Biochemist: The target is a DUF2577 domain-containing protein, and the binder is a 71-residue helical minibinder.

Target sequence: MAKNITEIIREICERSMPNIVTGVVSEVAPLRIMLVDDMNIQLSAQSLIVPSDRLPFKIGEQLYLLAVNRNKIYYILDRV

Starting binder: SPDEAAIKIGKALIRNLKDLLAKGKVTKEQRKEGENLIKELEKAIKNYDIPTVNAVSYLIMILIAAIVASQ

Backbone model:
Amino acid sequence: MAKNITEIIREICERSMPNIVTGVVSEVAPLRIMLVDDMNIQLSAQSLIVPSDRLPFKIGEQLYLLAVNRNKIYYILDRV
Amino acid sequence: SPDEAAIKIGKALIRNLKDLLAKGKVTKEQRKEGENLIKELEKAIKNYDIPTVNAVSYLIMILIAAIVASQ
């Protein structure tokens, strides 16, 4: 099934280069995650979407994160 | 191994997409696409078809991003 050009454009625009990145838990209360590939970036609750069934985390745990919305929102996928 | 990571990421994407489809505000088209992509990724994982795991995982990432943006 071929997608039409509008669907292709919409997919490109909405993904805004979604990608998998690795974070490390730097703080647990409140939750803060530092990006492995750019240690100047530390994520807090406003930048994270945390599925409830993955809590609690420990300092030092590495997480796969899905970066979306032009790297403004990070969806926690699972522990590495 | 890179292959084991691809499988683990794929399984995590399935779990998260299933949660979004169950709880989330999704369109009829997003639900149909999500269910199809989950089926395809589960098949690729079972068959250890790593190229397909990577390709379908990417499509699921796009769908999750779209669903999240619409919340």
């Amino acid at each position: 099934m071929a997608k039409n050009i509008t669907e292709i454009i919409r997919e490109i625009c909405e993904r805004s280069m979604p990608n998998i990145v690795t974070g490390v838990v730097s703080e647990v209360a409140p939750l803060r995650i530092m990006l492995v590939d750019d240690m100047n970036i530390q994520l807090s609750a406003q930048s994270l979407i945390v599925p409830s069934d993955r809590l609690p985390f420990k300092i030092g745990e590495q997480l796969y994160l899905l970066a979306v919305n032009r790297n403004k929102i990070y969806y926690i996928l699972d522990r590495v | 191994s890179p292959d084991e990571a691809a499988i683990k990421i794929g399984k995590a994407l399935i779990r998260n997409l299933k949660d979004l489809l169950a709880k989330g505000k999704v369109t009829k088209e997003q639900r149909k696409e999500g269910e199809n992509l989950i089926k395809e990724l589960e098949k690729a994982i079972k068959n250890y078809d790593i190229p397909t795991v990577n390709a379908v995982s990417y499509l699921i990432m796009i769908l999750i991003a779209a669903i999240v943006a619409s919340q």

What does the site look like?

Structural biologist: It is largely a hydrophobic strand surface, formed by target I20, Y64, L66, V68, Y75 and L77, with loop residues P18 and I49 and the charged helical pair D53 and R54 at its margins. The binder lays its first and third helices across it. All the structures here are models, so every effect on binding is a prediction rather than a measurement.

Biochemist: Take binder A5I, in the first helix. What happens?

Structural biologist: The calculation is essentially indifferent. Alanine only grazes target Y64, and the larger isoleucine does no more, so the starting binder remains the working design.

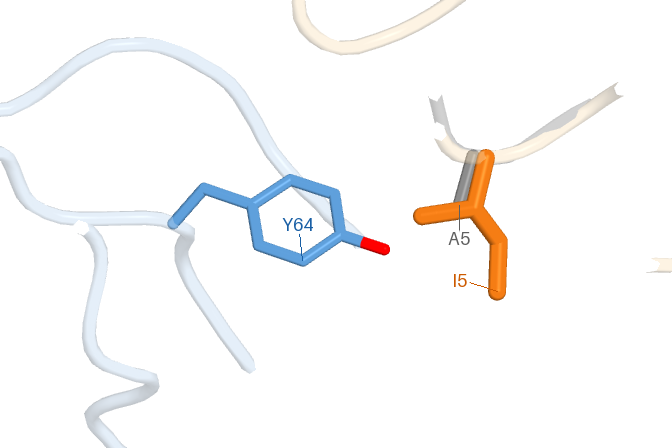
A5I beside target Y64, with the old side chain in gray, the new one in orange and target residues in blue. Each close-up shows one of several predicted models, with close polar atoms joined by dashes; the text counts only contacts that most of the models share.

Biochemist: What about A12I, further along that helix?

Structural biologist: It is predicted to strengthen binding. Alanine reaches only target L77, while isoleucine also meets Y64 and D78, probably filling space left empty before. Binder I62 gains contact with the target's own I12, although binder I9 and R15 lose their packing against target I20 and R54, respectively. This becomes the working design.

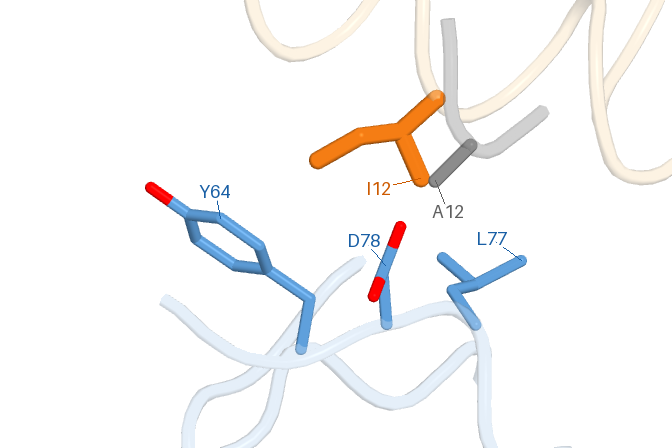
A12I with target Y64, L77 and D78.

Biochemist: And A5L on that background?

Structural biologist: That swap is computed to be favorable, and it is kept. Alanine has no lasting contact here, and leucine merely brushes target Y64, which hardly explains the gain. Leucine suits a helix better than isoleucine does, but the two are tested on different backgrounds.

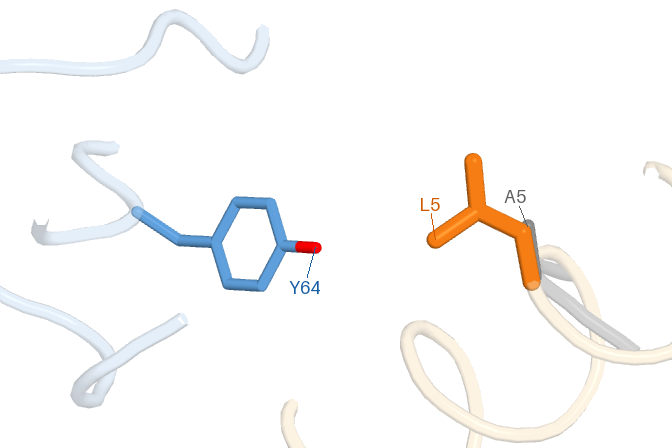
A5L with target Y64.

Biochemist: How does I12A/N16L/Y58Q fare, spanning both contact helices?

Structural biologist: It is disfavored by the calculation. Alanine at 12 keeps only target L77. Binder N16 hydrogen-bonds to target R54, Y75 and the L77 backbone, whereas leucine just rests against Y75. In the third helix, glutamine at 58 scarcely reaches target M17, where tyrosine packs. The whole binder also shifts, bringing its K8 against target D78 and R79, so blame is hard to assign.

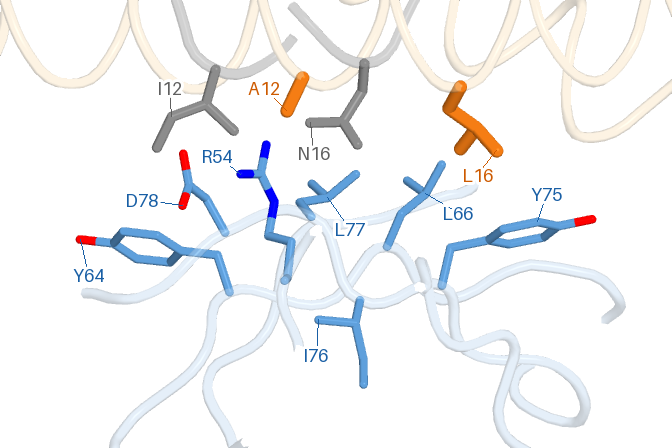
N16L and I12A with target R54, Y64, Y75, L77 and D78.

Biochemist: What does R15Q/I64E do?

Structural biologist: It is predicted to weaken binding greatly, and the model finds no reliable placement for the binder. In the working design, R15 forms a salt bridge with target D78, and I64, in the third helix, lies against target L66. Losing an ion pair and putting a charge against leucine could both be costly.

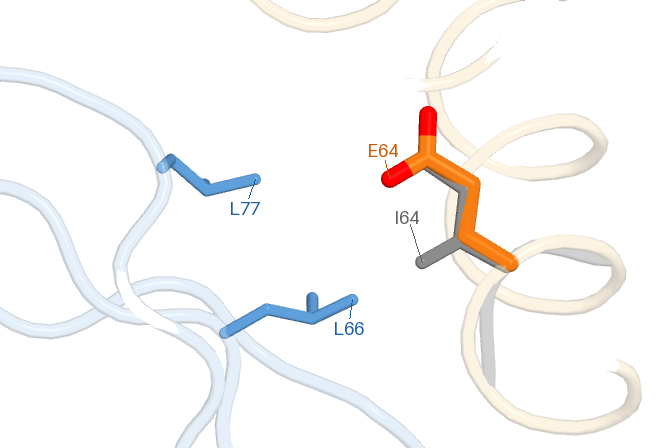
I64E near target L66 and L77, with the variant laid onto the earlier design's pose.

Biochemist: And N16L by itself?

Structural biologist: The calculation strongly disfavors it, leaving the binding mode uncertain. Leucine is close to asparagine in size but cannot hydrogen-bond to target R54, Y75 or the L77 backbone, which suggests that this spot needs a polar group. Why the earlier design containing N16L suffers less is unclear.

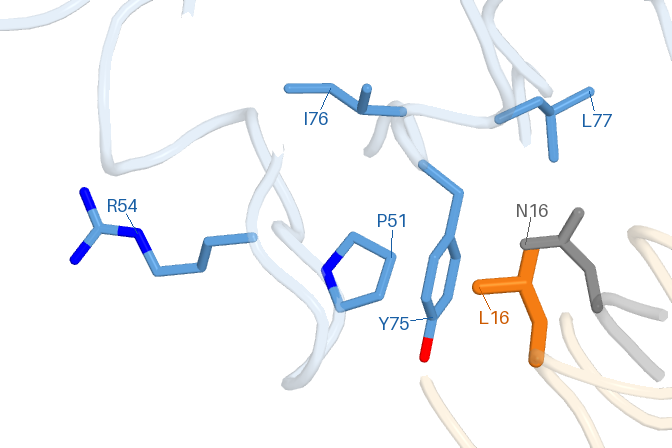
N16L with target P51, R54, Y75, I76 and L77.

Biochemist: What comes of Y58F?

Structural biologist: Predicted binding is about the same. Either ring sits against target M17, so the tyrosine hydroxyl appears to add little. The working design keeps Y58.

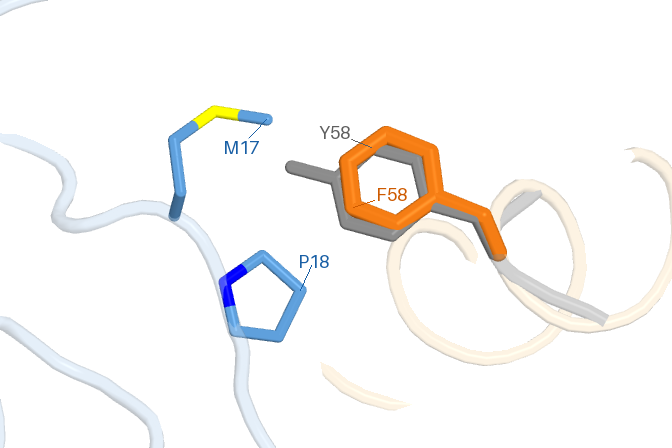
Y58F with target M17 and P18.

Biochemist: How about R15Q/K23F, both in the first helix?

Structural biologist: The pair is computed to be unfavorable. Glutamine gives up the salt bridge to target D78, and phenylalanine loses lysine's glancing contact with target D53; neither finds a stable partner. Arginine's attraction to the acid may outweigh its repulsion from nearby target R54, though the swaps are not separated.

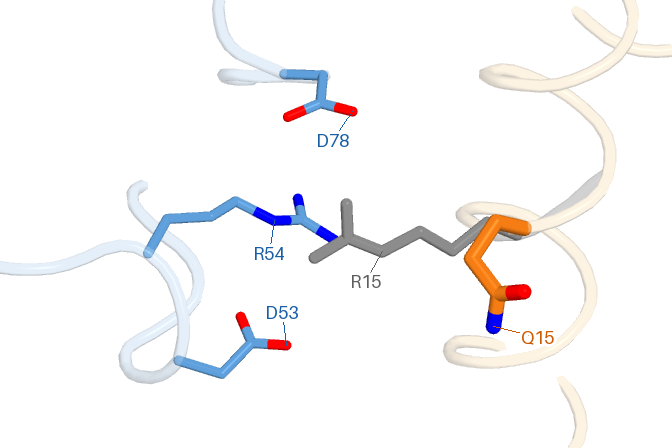
R15Q with target D53, R54 and D78.

Biochemist: What is the result for I12E?

Structural biologist: A large loss of binding is predicted, with no dependable docked arrangement. Isoleucine nestles among target Y64, L77 and D78. A carboxylate there would probably have to shed water while approaching another acid, D78.

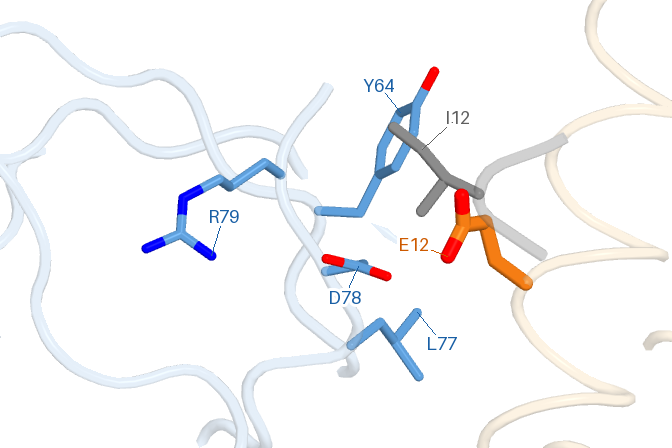
I12E with target Y64, L77, D78 and R79.

Biochemist: And I12V/D19E/L20P?

Structural biologist: That design is computed to be very unfavorable. Valine retains target L77 and D78 but falls short of Y64. Glutamate at 19 gains a salt bridge to target R54 while staying near the like-charged D53. Proline removes leucine's faint contact with target Y75 and, lacking a backbone NH, may disrupt the first helix. It is a plausible culprit, but not an isolated one.

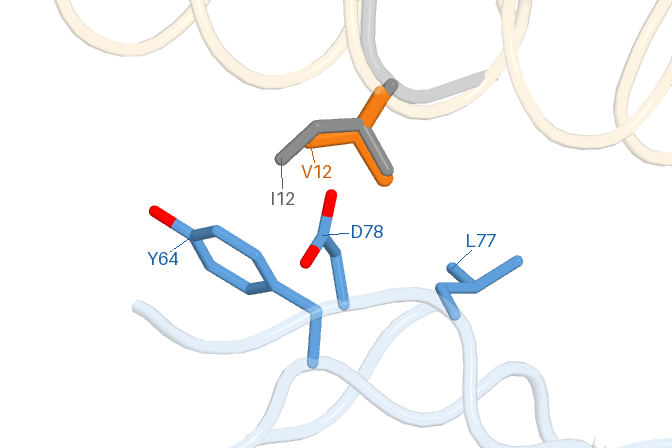
I12V with target Y64, L77 and D78.

Biochemist: Where does N16Y/Y58V/M61Y come out?

Structural biologist: It is heavily disfavored by the calculation, and the binder has no convincing position. A bulky ring replaces the compact hydrogen-bonding N16, and valine shortens the side chain facing target M17. Binder M61, in the third helix, fits against target P18, I20 and L66, where a rigid tyrosine may be harder to accommodate.

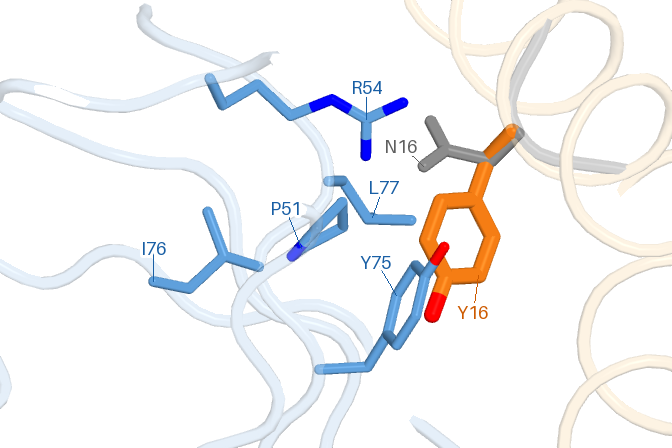
N16Y near target R54, Y75 and L77, with the variant laid onto the earlier design's pose.

Biochemist: What about L5Q/L13N/I62N?

Structural biologist: Together they are predicted to weaken binding sharply. Glutamine at 5 still skims target Y64, and asparagine at 62 still meets P18, but asparagine at 13 loses leucine's hold on target L77. Each swap trades a hydrophobic side chain for an amide, which could cost both interface burial and the binder's own stability.

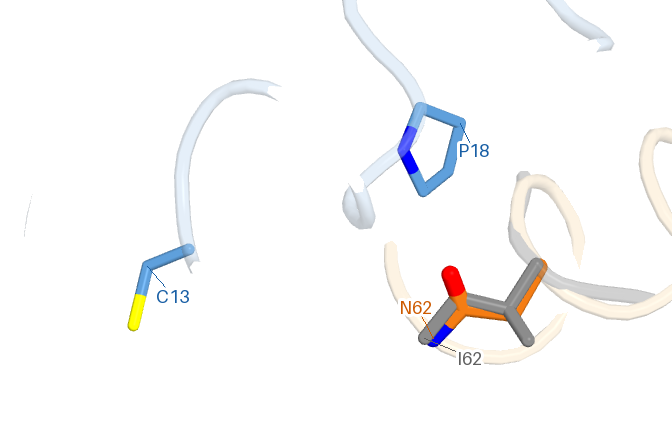
I62N with target C13 and P18.

Biochemist: How does I9V/I12A/M61F do?

Structural biologist: It is computed to be highly unfavorable, and no trustworthy complex emerges. Binder I9 and I12 both lean on target Y64, so trimming them probably loosens the first helix's fit. Phenylalanine also stiffens the side chain facing target P18, I20 and L66.

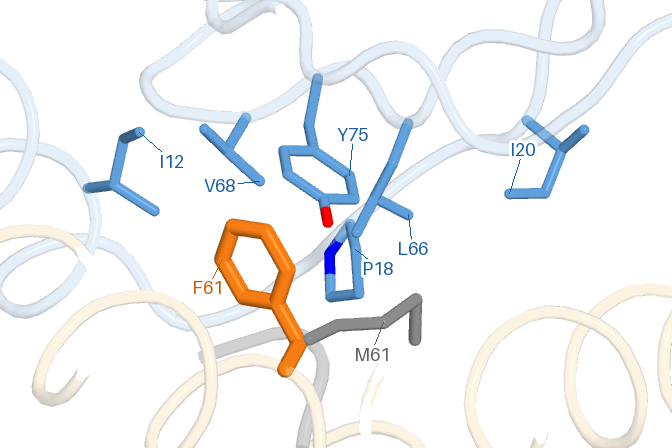
M61F with target P18, I20, L66, V68 and Y75.

Biochemist: And R15K/N16V/M61F?

Structural biologist: Predicted binding is much weaker, with the orientation unresolved. Lysine keeps the charge that pairs with target D78, but valine cannot make the side-chain hydrogen bonds of N16, and position 61 again carries a ring. The effect of lysine alone stays unknown.

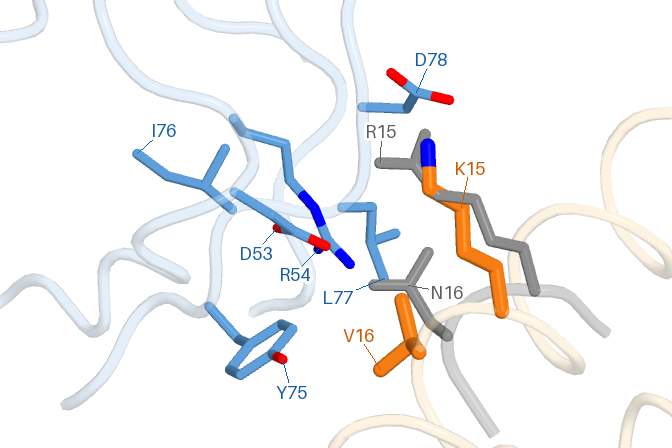
N16V and R15K with target D53, R54, Y75, L77 and D78.

Biochemist: What does K8E do in the first helix?

Structural biologist: The calculation disfavors it. Lysine only skirts target Y64 and V80, whereas glutamate packs against Y64 and hydrogen-bonds to it. Binder I9 regains target I20, but N16 loses its packing with target Y75. That loss, or a negative charge in the region of target D78, might matter; the contacts do not settle it.

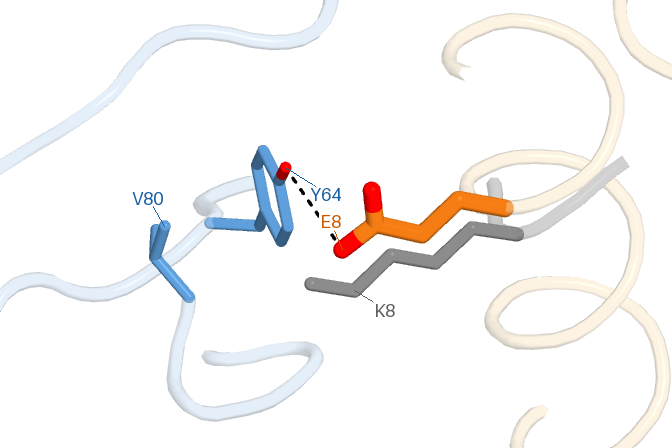
K8E with target Y64 and V80.

Biochemist: How about the neighboring swaps I12L/L13W?

Structural biologist: They are strongly disfavored by the calculation, which yields no well-defined complex. Both original side chains press on target L77. Leucine changes the branching at 12 and tryptophan adds considerable bulk at 13, so shape seems to matter as well as hydrophobicity.

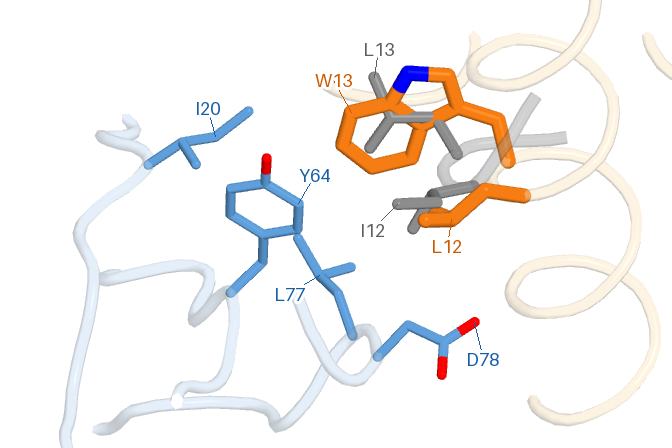
I12L and L13W with target I20, Y64, L77 and D78.

Biochemist: And N16L/M61Q?

Structural biologist: This design is predicted to weaken binding severely, and its placement is doubtful. It removes the asparagine's hydrogen bonds and puts an amide toward target P18, I20 and L66. Since N16L alone does comparable damage, we learn little about M61Q.

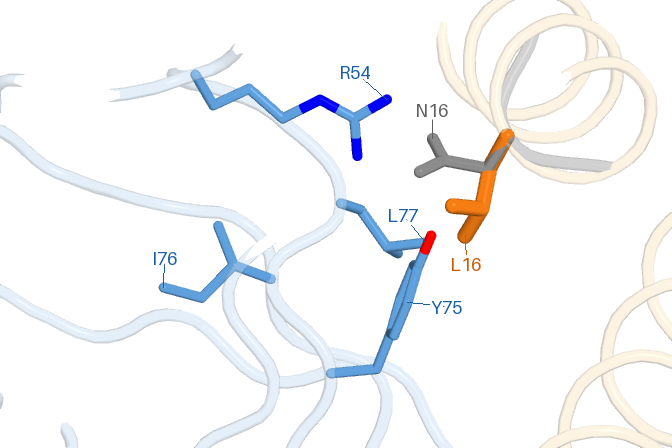
N16L near target R54, Y75 and L77, with the variant laid onto the earlier design's pose.

Biochemist: What happens with Y58Q/M61Q?

Structural biologist: The pair is favored by the calculation and enters the working design. Glutamine at 58 keeps contact with target M17 and adds a hydrogen bond to the P18 backbone. Glutamine at 61, unbranched near the backbone and flexible like methionine, still fits against target P18, I20 and L66. Binder I62 also gains target M17. The new hydrogen bond may help, though neither swap is tested alone. Their earlier appearances both include N16L, which may mask any benefit.

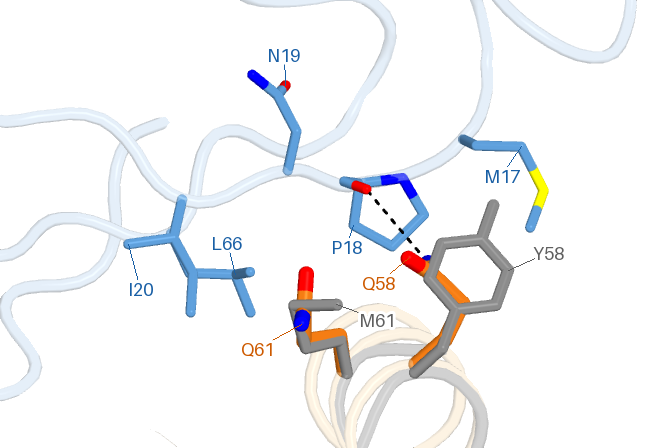
M61Q and Y58Q with target M17, P18, N19, I20 and L66.

Biochemist: And A22E/G24A/V68L?

Structural biologist: It is computed to be favorable, and these swaps are carried forward. Position 22, in the first helix, and 24, in the following loop, make no persistent target contact before or after. In the third helix, leucine at 68 meets target I49 and Y75 as valine does, perhaps more snugly. Binder R15 also gains a salt bridge to target D53. The credit belongs to the set.

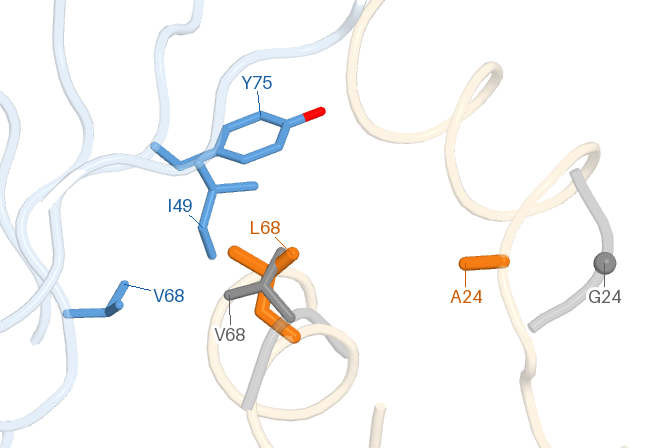
V68L and G24A, shown with target I49, V68 and Y75.

Biochemist: Which design is best overall?

Structural biologist: That last one, carrying A5L/A12I/A22E/G24A/Y58Q/M61Q/V68L. It is predicted to bind far better than the starting binder, and its interface is modeled with confidence.

Final binder: SPDELAIKIGKILIRNLKDLLEKAKVTKEQRKEGENLIKELEKAIKNYDIPTVNAVSQLIQILIAAILASQ

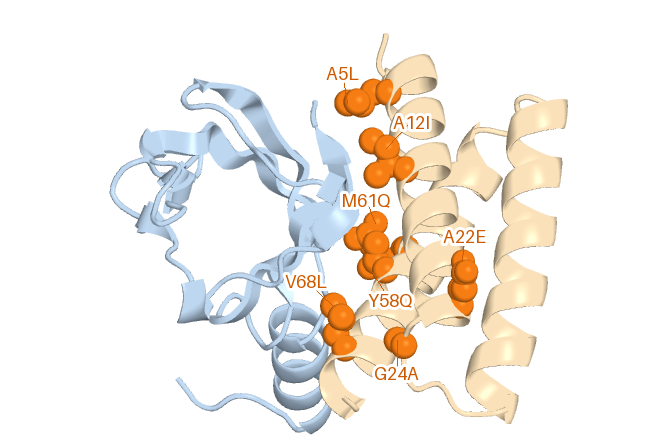
The whole final complex, with the target in pale blue, the binder in pale orange and side chains that differ from the start as orange spheres.

Biochemist: So what does this target want from a binder?

Structural biologist: The predictions favor fitted hydrophobic packing with precisely placed polar groups. On the first helix, that means isoleucine at 12 against target Y64, L77 and D78, flanked by binder I9 and L13, with leucine at 5 and lysine rather than glutamate at 8. Asparagine at 16 supplies hydrogen bonds to target R54 and the L77 backbone, while binder R15 pairs with target D53 and D78, and binder D19 with target R54.

On the third helix, they favor glutamines together at 58 and 61 beside target M17, P18 and I20. Nonpolar binder I62, I64, A65 and L68 cover the surface from target P18 across L66 and V68 to I49 and Y75.

The clearest things to avoid are an acid at 12 and leucine at 16, and no design replacing N16 is favored. On weaker evidence, from combined swaps, the predictions also argue against rings at 13 or 61, polar residues at 13, 62 or 64, losing the charge at 15, and proline within the first helix.